The starting design is an antibody Fv that sits against a helix and the adjoining loop of its target, a DUF493 domain-containing protein from Bacteroidota. All structures and changes in binding described here come from computation, not experiment.

Target sequence: MFMQSPQSPFGNNEKLKFPLSYDLKIIVISGNNHDDNKAMCEQIFVKLNVRFSNWRQKESKKGKYTSYTVHVRIIDEMMMKQLYAELNSIPGIKMAI

Starting design: VH: QVQLVQSGGGVVQPGRSLKLSCLASGYTFKYTIINWVKQRPGRGLEWIGRIVPDFDIAHYNQDFKDRFTISRDKSKNTLYLQMNSLRPEDTAVYYCARFFAGAAVDWGQGTLVTVSS VL: DIQMTQSPSTLSASVGDRVTITCKASENGGYELSWYQQKPGKAPKLLIYGDYFEHTGVPSRFSGSGSGTDFTLTISSLQPDDFATYYCGQPYSPASTFGQGTKVEVK

The two are predicted to dock like this:
Amino acid sequence: MFMQSPQSPFGNNEKLKFPLSYDLKIIVISGNNHDDNKAMCEQIFVKLNVRFSNWRQKESKKGKYTSYTVHVRIIDEMMMKQLYAELNSIPGIKMAI
Amino acid sequence: QVQLVQSGGGVVQPGRSLKLSCLASGYTFKYTIINWVKQRPGRGLEWIGRIVPDFDIAHYNQDFKDRFTISRDKSKNTLYLQMNSLRPEDTAVYYCARFFAGAAVDWGQGTLVTVSS
Amino acid sequence: DIQMTQSPSTLSASVGDRVTITCKASENGGYELSWYQQKPGKAPKLLIYGDYFEHTGVPSRFSGSGSGTDFTLTISSLQPDDFATYYCGQPYSPASTFGQGTKVEVK
């Protein structure tokens, strides 16, 4: 599903204004190490020329999921749609928001 | 433990070709972004290009794009730099480097290429 | 592409000195800047990438600062092992670029 972030700062009646900088959240089913999970996403960022920084992670209380946060800069709507489509197609990613 | 082991350098005449190798171990090769970097004697670091794994997409510094090709053999966990039509100014140490989290976090030992008559 | 301009090109210093190296980017790339140390005959070594990068055997006397286009590497008290060449770098724009280097040598 190709969608804006559910909590987009511009998601009401106003079109998104690019470039956008925000914290992208990626929920992954736990099991792989953190560096591999980040590397899977980074190859997409680099492929699409999405600038990114400041990786953080937090595991769920029961350890079933890991939530990654990474700051991204999205220069236009096409980049945003491609990024979410590519991220959501990665096996083991539960969602990208 | 991550290691990048380089090979394939040597002395060659102008106009000839060389293929450099970078063997990667200690991390998941299929996600790893490896870059090639040139350093002429007594000079700074010059980025050549990278390959983005699983897509086999390469990005190049335009100064090298017409003569140098980056490729990989996933079955051998090895990246290659094919250098064609070599010139004396290509004399340098060539590094492969793993980029991760926005930095060159691991470097190979370097491979010396000498281009002279 | 983002051009990285380092200064100074060469710096003479004594053990115990506070050393400051600057790096200017031609535009704000949105990435933290990385710093590398290189000794003669050796590969570069990642020294600092902003304040995110985990401690990997880098002495606490090294620190990085700055944002946007202006960045600084500081060595609070120079040690004999610190005489080397230092490079700044940015990773993707989509080209990777490095500063031209700063050689820190014995006064």

Residues are numbered sequentially along each chain, not by an antibody scheme. The heavy-chain loops cover the target helix from Asp35 to Lys47, largely with aromatic and aliphatic side chains. The light-chain loops meet target Val46 and the stretch from Asn49 to Trp55, where light-chain Glu27 forms a salt bridge with target Arg51. Each variant is built from the best design so far and compared with it, and its edits carry forward only if it does better.

## Variant 1

Heavy-chain Lys30 and Pro53 graze target Gln43, and heavy-chain Arg50 grazes target Val46. What do heavy-chain K30M, R50K and P53G do?

Prediction: Computed binding goes down sharply, and no reliable bound structure emerges. Such faint contacts do not explain so large a loss.

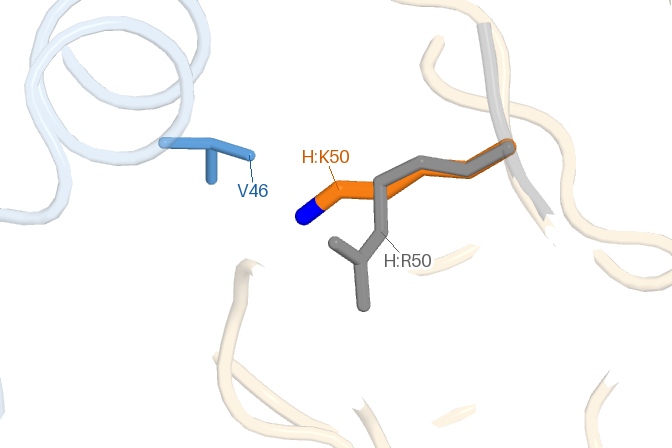
Heavy-chain R50K is overlaid on the earlier design's pose, with the old side chain gray, the new one orange and target Val46 blue. These views use one predicted model apiece and draw its polar contacts as dashes; the text counts only contacts that most of the models share.

## Variant 2

Heavy-chain Thr28 hydrogen-bonds to target Asp36, while light-chain Tyr92 rests against target Val46. What follows from heavy-chain T28V with light-chain Y92R?

Prediction: Predicted affinity decreases greatly, leaving the antibody's placement uncertain. Valine lacks threonine's hydroxyl, and arginine brings charge to a nonpolar contact, so either edit could be responsible.

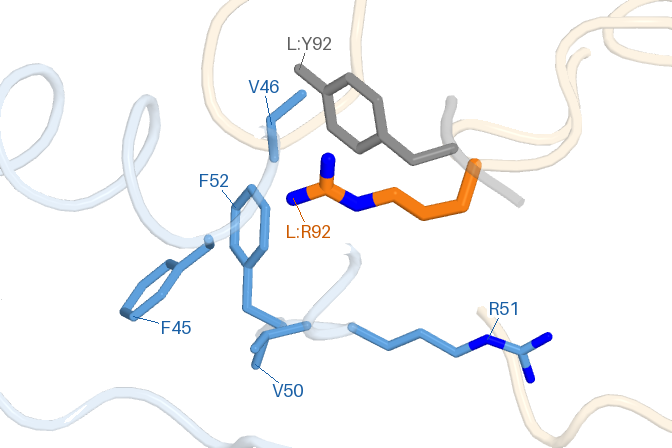
Light-chain Y92R is shown with target Phe45, Val46, Val50, Arg51 and Phe52.

## Variant 3

Heavy-chain T28S and K30E replace the threonine bonded to target Asp36 and the lysine brushing target Gln43. How does the pair fare?

Prediction: Predicted binding is much reduced, with no dependable model of the complex. Serine keeps a hydroxyl, but glutamate may be unwelcome near a helix carrying several acidic residues. Neither edit is tested alone.

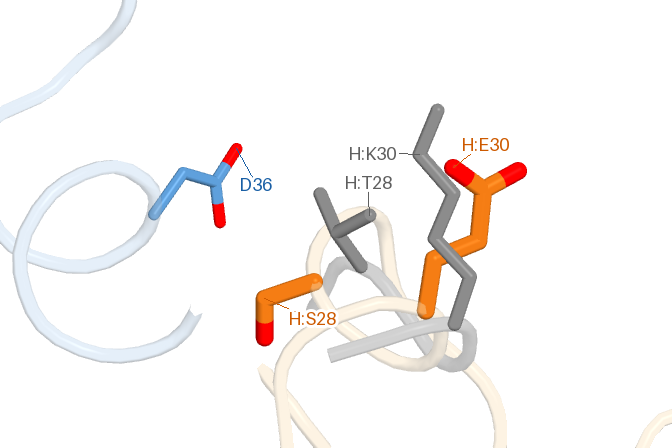
Heavy-chain T28S and K30E are shown with target Asp36.

## Variant 4

Heavy-chain Ile57 lies against target Lys47, and light-chain Tyr92 against target Val46. What happens with heavy-chain I57V and light-chain Y92S?

Prediction: The pair is predicted to diminish binding severely, and the new contacts cannot be assigned. Both side chains shrink, which may leave the end of the helix poorly covered.

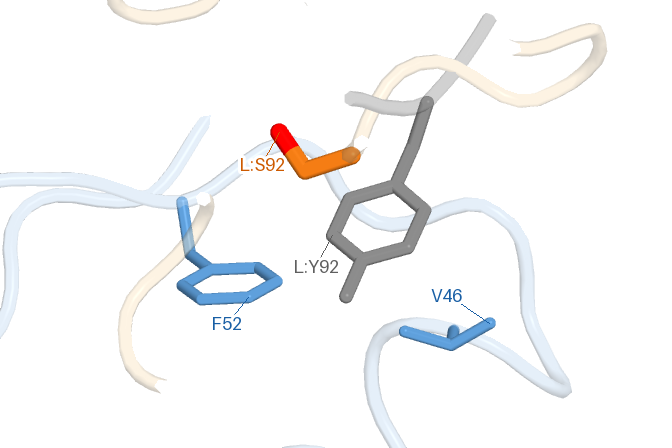
Light-chain Y92S appears with target Val46 and Phe52.

## Variant 5

Heavy-chain Pro53 and Asp54 each make only glancing contact with target Gln43. What is the effect of heavy-chain P53D and D54F?

Prediction: Computed binding goes up, making this the best design so far. Both new residues hydrogen-bond to target Gln43 through their backbones, as do heavy-chain Tyr31 and Thr32. Heavy-chain Phe54 and Tyr31 also press against that glutamine, while light-chain Gly29 loses its backbone bond to target Arg51.

A glutamine amide can both donate and accept hydrogen bonds, and replacing proline frees a backbone NH. The gain plausibly comes from both loops closing around this residue, though the credit cannot be divided between the edits.

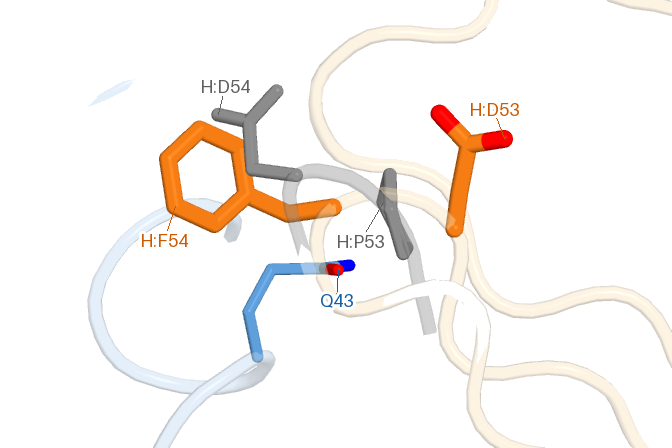
Heavy-chain P53D and D54F are shown with target Gln43.

## Variant 6

Heavy-chain Tyr31 touches target Ala39, Met40 and Gln43, with a backbone bond to the last; light-chain Gly30 has no lasting target contact. What do heavy-chain Y31A and light-chain G30D do?

Prediction: Predicted affinity decreases steeply, and the binding arrangement is unresolved. Alanine offers less surface, but losing a flexible glycine could also strain the light-chain loop, so the blame cannot be assigned.

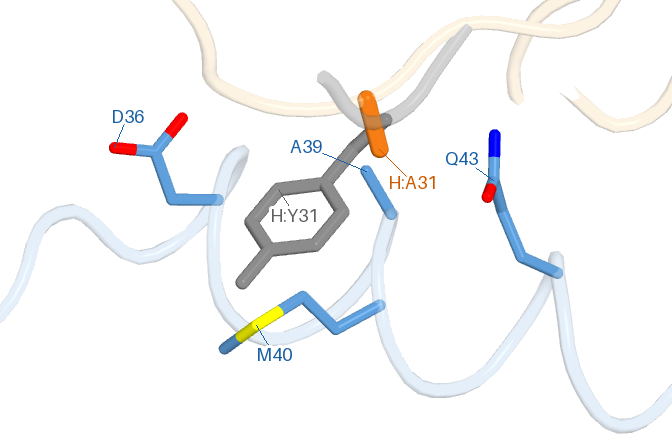
Heavy-chain Y31A appears with target Asp36, Ala39, Met40 and Gln43.

## Variant 7

The backbone of heavy-chain Thr32 bonds to target Gln43, and heavy-chain Phe55 lies across target Gln43, Ile44 and Lys47. How do heavy-chain T32L and F55N affect binding?

Prediction: Computed binding goes far down, without a trustworthy bound structure. Small, polar asparagine probably cannot replace a ring that covers an isoleucine and a lysine's hydrocarbon stem, although T32L may contribute.

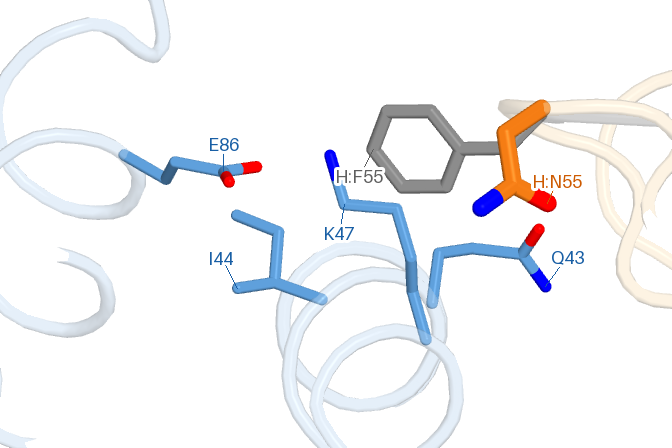
Heavy-chain F55N is shown with target Gln43, Ile44, Lys47 and Glu86.

## Variant 8

Heavy-chain Tyr31 contacts target Ala39, Met40 and Gln43, whereas light-chain Tyr31 just reaches target Ser53. What comes of heavy-chain Y31I with light-chain Y31N?

Prediction: Predicted binding is reduced. Heavy-chain Ile31 touches only target Gln43 and loses the backbone bond to it, while heavy-chain Phe54 picks up target Met40. Light-chain Asn31 skims target Arg51, Phe52 and Ser53. The missing hydrogen bond may matter, but the light-chain edit could share the cost.

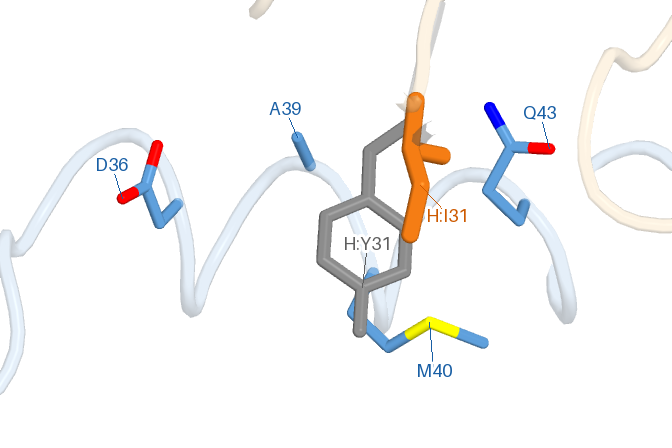
Heavy-chain Y31I appears with target Asp36, Ala39, Met40 and Gln43.

## Variant 9

Light-chain Ser93 and Pro94 both sit against target Asn49. What do light-chain S93G and P94E bring?

Prediction: The edits are predicted to diminish binding greatly, and the antibody has no clear position. Adding glycine while removing proline may make the loop too flexible to hold its shape.

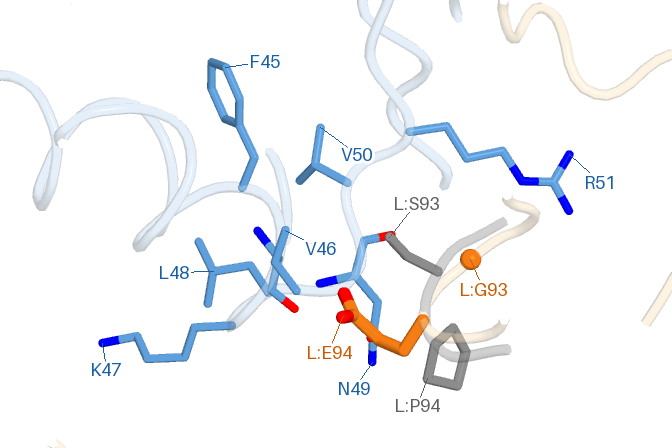
Light-chain S93G and P94E are shown with target residues Phe45 through Arg51.

## Variant 10

Heavy-chain Phe55 covers target Gln43, Ile44 and Lys47, and light-chain Tyr92 now only brushes target Arg51. What happens with heavy-chain F55D and light-chain Y92Q?

Prediction: Predicted affinity decreases by a wide margin, and no contacts can be trusted. This echoes the variant containing heavy-chain F55N and suggests that the patch needs a nonpolar partner, even with a lysine available for charge pairing. Neither variant isolates that position.

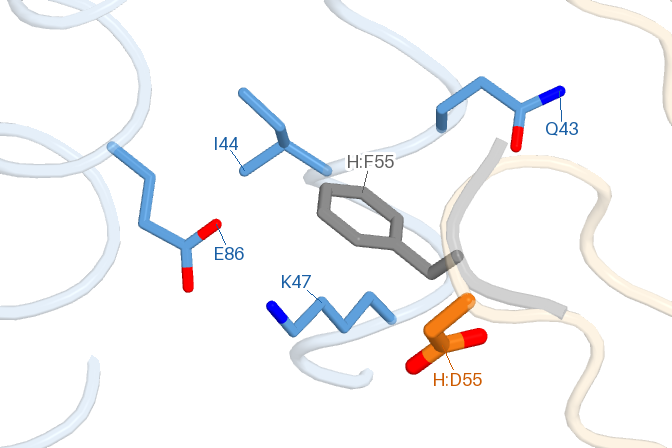
Heavy-chain F55D appears with target Gln43, Ile44, Lys47 and Glu86.

## Variant 11

Heavy-chain Phe100 nestles among target Asp35, Lys38, Ala39 and Glu42, while light-chain Tyr92 grazes target Arg51. How do heavy-chain F100Y and light-chain Y92F fare?

Prediction: Computed binding goes down heavily, and the complex cannot be modelled reliably. One ring gains a hydroxyl and the other loses one. The closely surrounded heavy-chain ring may have no room for the addition, though either edit could matter.

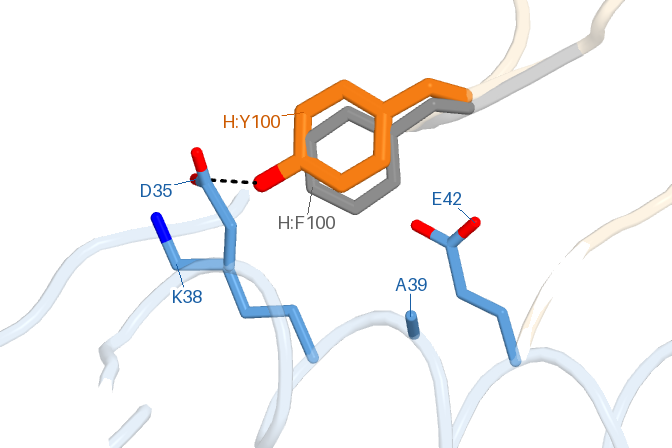
Heavy-chain F100Y is shown with target Asp35, Lys38, Ala39 and Glu42.

## Variant 12

Heavy-chain Tyr31 meets target Ala39, Met40 and Gln43; heavy-chain Ile33 meets target Glu42 and Val46; light-chain Ser93 meets target Asn49. What follows from heavy-chain Y31L and I33V plus light-chain S93V?

Prediction: Predicted binding is strongly reduced, and no convincing placement is found. Reshaping three contacting side chains may spoil the fit, but their separate effects are unknown.

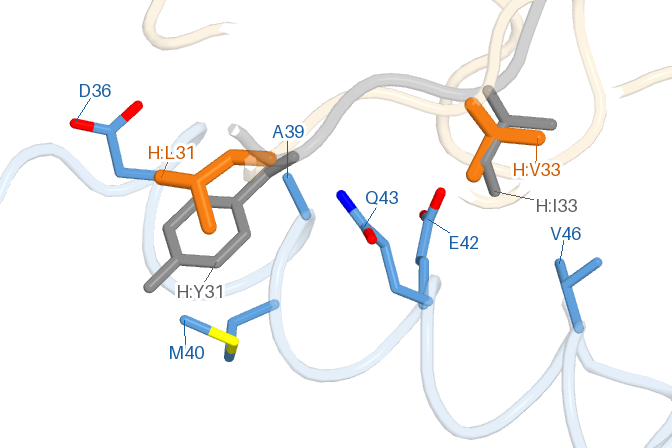
Heavy-chain Y31L and I33V appear with target Asp36, Ala39, Met40, Glu42, Gln43 and Val46.

## Variant 13

Heavy-chain Thr32 bonds to target Gln43 through its backbone, and heavy-chain Val52 touches target Gln43 and Val46. What do heavy-chain T32Y and V52I do?

Prediction: Predicted affinity increases, and both edits join those of variant 5 in the best design so far. Heavy-chain Tyr32 retains the backbone bond, and Ile52 keeps valine's contacts while extending to target Lys47. Heavy-chain His59 loses touch with target Val46. Isoleucine's extra carbon may fill space along the helix, although the tyrosine could also help.

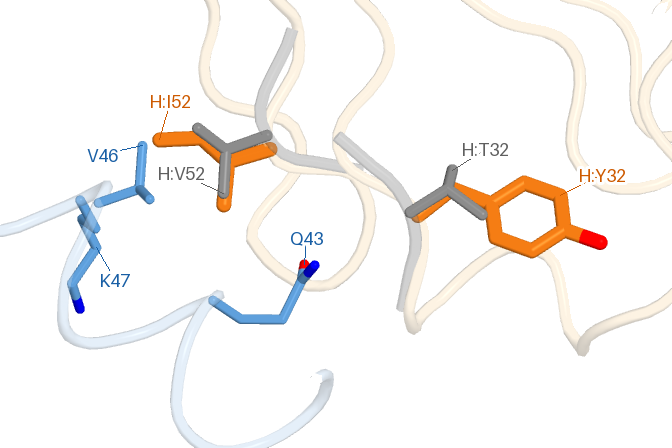
Heavy-chain V52I and T32Y are shown with target Gln43, Val46 and Lys47.

## Variant 14

Light-chain Glu32 skims target Ser53, and light-chain Tyr92 now leans on target Val46 and Phe52. What is the effect of light-chain E32I and Y92Q?

Prediction: The pair is predicted to boost binding and is carried forward. Light-chain Ile32 settles against target Ser53, while Gln92 only grazes target Arg51. Heavy-chain Phe99 gains contact with target Phe52. Target Arg51 loses its salt bridge with light-chain Glu27 but regains its bond to the backbone of light-chain Gly29.

Replacing a charged side chain with a nonpolar one may let the target loop sit closer. Since Y92Q is tolerated here, heavy-chain F55D becomes the likelier cause of the loss in variant 10.

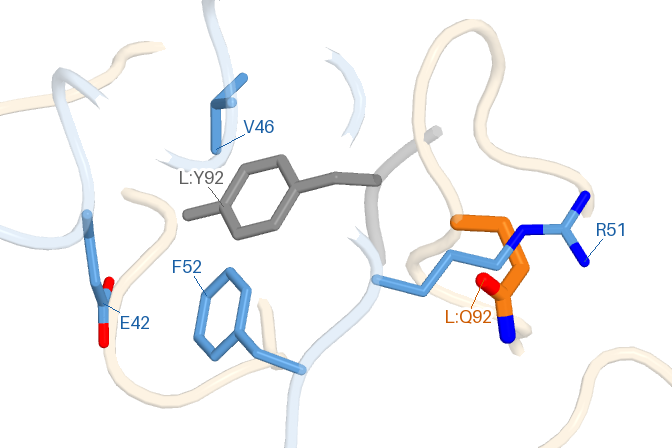
Light-chain Y92Q appears with target Glu42, Val46, Arg51 and Phe52.

## Variant 15

Light-chain Phe53 rests on target Asn54, and light-chain Ser93 on target Asn49. What comes of light-chain F53L and S93T?

Prediction: Predicted binding is essentially unchanged, so neither edit is kept. Light-chain Leu53 makes no persistent target contact, whereas Thr93 touches both target Asn49 and Val46. The gain from threonine's methyl group may offset the lost ring, or both changes may matter little.

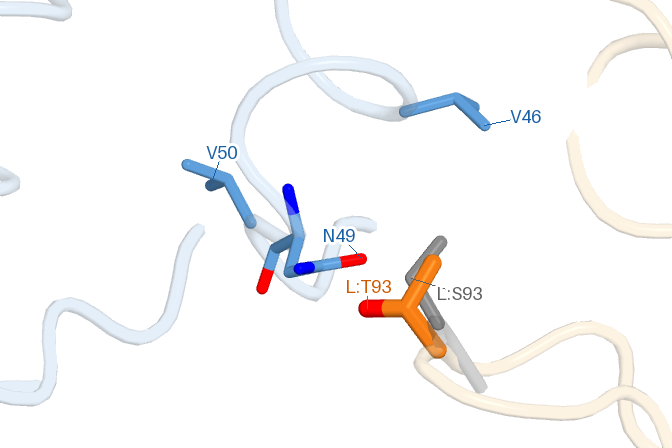
Light-chain S93T is shown with target Val46, Asn49 and Val50.

## Variant 16

Heavy-chain Tyr31 now contacts target Asp36, Ala39, Met40 and Gln43, and its backbone bonds to Gln43, as does that of heavy-chain Asp53. Light-chain Pro94 touches target Asn49. What happens with heavy-chain Y31A and D53V plus light-chain P94S?

Prediction: Computed binding goes up, and all three edits are kept. Heavy-chain Ala31 still touches target Asp36 and Met40, and both it and Val53 retain their backbone bonds to target Gln43. Light-chain Ser94 has no stable target contact.

Target Asp36 gains hydrogen bonds from heavy-chain Thr28 and, at its backbone, from heavy-chain Tyr32. Target Gln43 trades its bond with the heavy-chain Tyr32 backbone for one with that of Lys30, and loses its packing against heavy-chain Phe54. Heavy-chain Ile33 parts from target Glu42.

The small alanine may let its loop settle toward target Asp36. Y31A also appears in variant 6, so its effect seems to depend on, or be outweighed by, the surrounding changes.

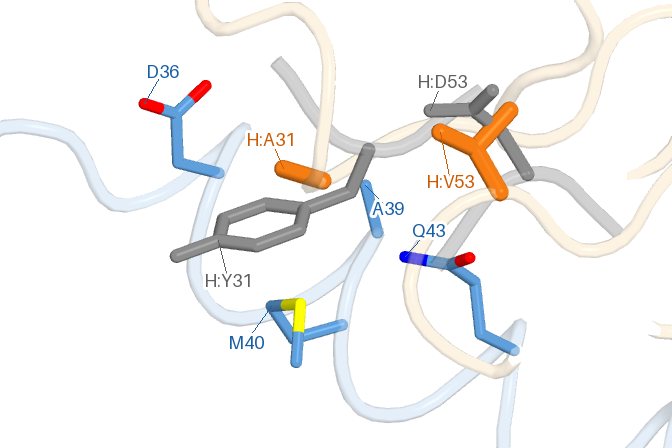
Heavy-chain Y31A and D53V appear with target Asp36, Ala39, Met40 and Gln43.

## The design and its target

Variant 16 is the best overall, with predicted binding greatly improved over the start. It carries heavy-chain Y31A, T32Y, V52I, P53V and D54F, with light-chain E32I, Y92Q and P94S.

Final design: VH: QVQLVQSGGGVVQPGRSLKLSCLASGYTFKAYIINWVKQRPGRGLEWIGRIIVFFDIAHYNQDFKDRFTISRDKSKNTLYLQMNSLRPEDTAVYYCARFFAGAAVDWGQGTLVTVSS VL: DIQMTQSPSTLSASVGDRVTITCKASENGGYILSWYQQKPGKAPKLLIYGDYFEHTGVPSRFSGSGSGTDFTLTISSLQPDDFATYYCGQPQSSASTFGQGTKVEVK

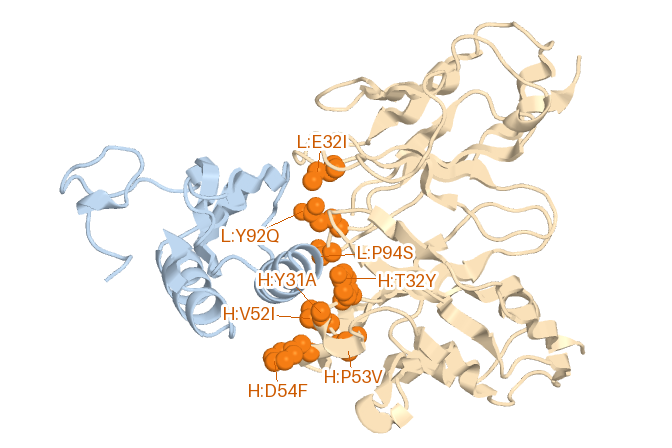
The whole final complex shows the target in pale blue, the binder in pale orange and the side chains that differ from the start as orange spheres.

The predictions favor a binder that surrounds target Gln43 with backbone hydrogen bonds, here from heavy-chain positions 30, 31, 53 and 54. Loop shape seems central, since aspartate and valine both supply the bond at position 53, while the original proline does not.

Along the helix, they favor nonpolar heavy-chain side chains: Phe54 on target Met40, Phe55 on Ile44 and Lys47, Phe100 on Lys38 and Ala39, and isoleucines at 33, 52 and 57 around Val46 and Lys47. Target Asp36 is served by the hydroxyls of heavy-chain Thr28 and Tyr32, alongside a small Ala31. On the target loop, uncharged partners do well: light-chain Ile32 meets Ser53, while heavy-chain Phe99 and light-chain Gln92 meet Phe52, whose backbone the glutamine also hydrogen-bonds in the final model.

The predictions argue against small polar residues at heavy-chain 55 and, more tentatively, against tyrosine at heavy-chain 100 or glycine and glutamate at light-chain 93 and 94. Because every edit comes with others, each of these preferences remains an inference.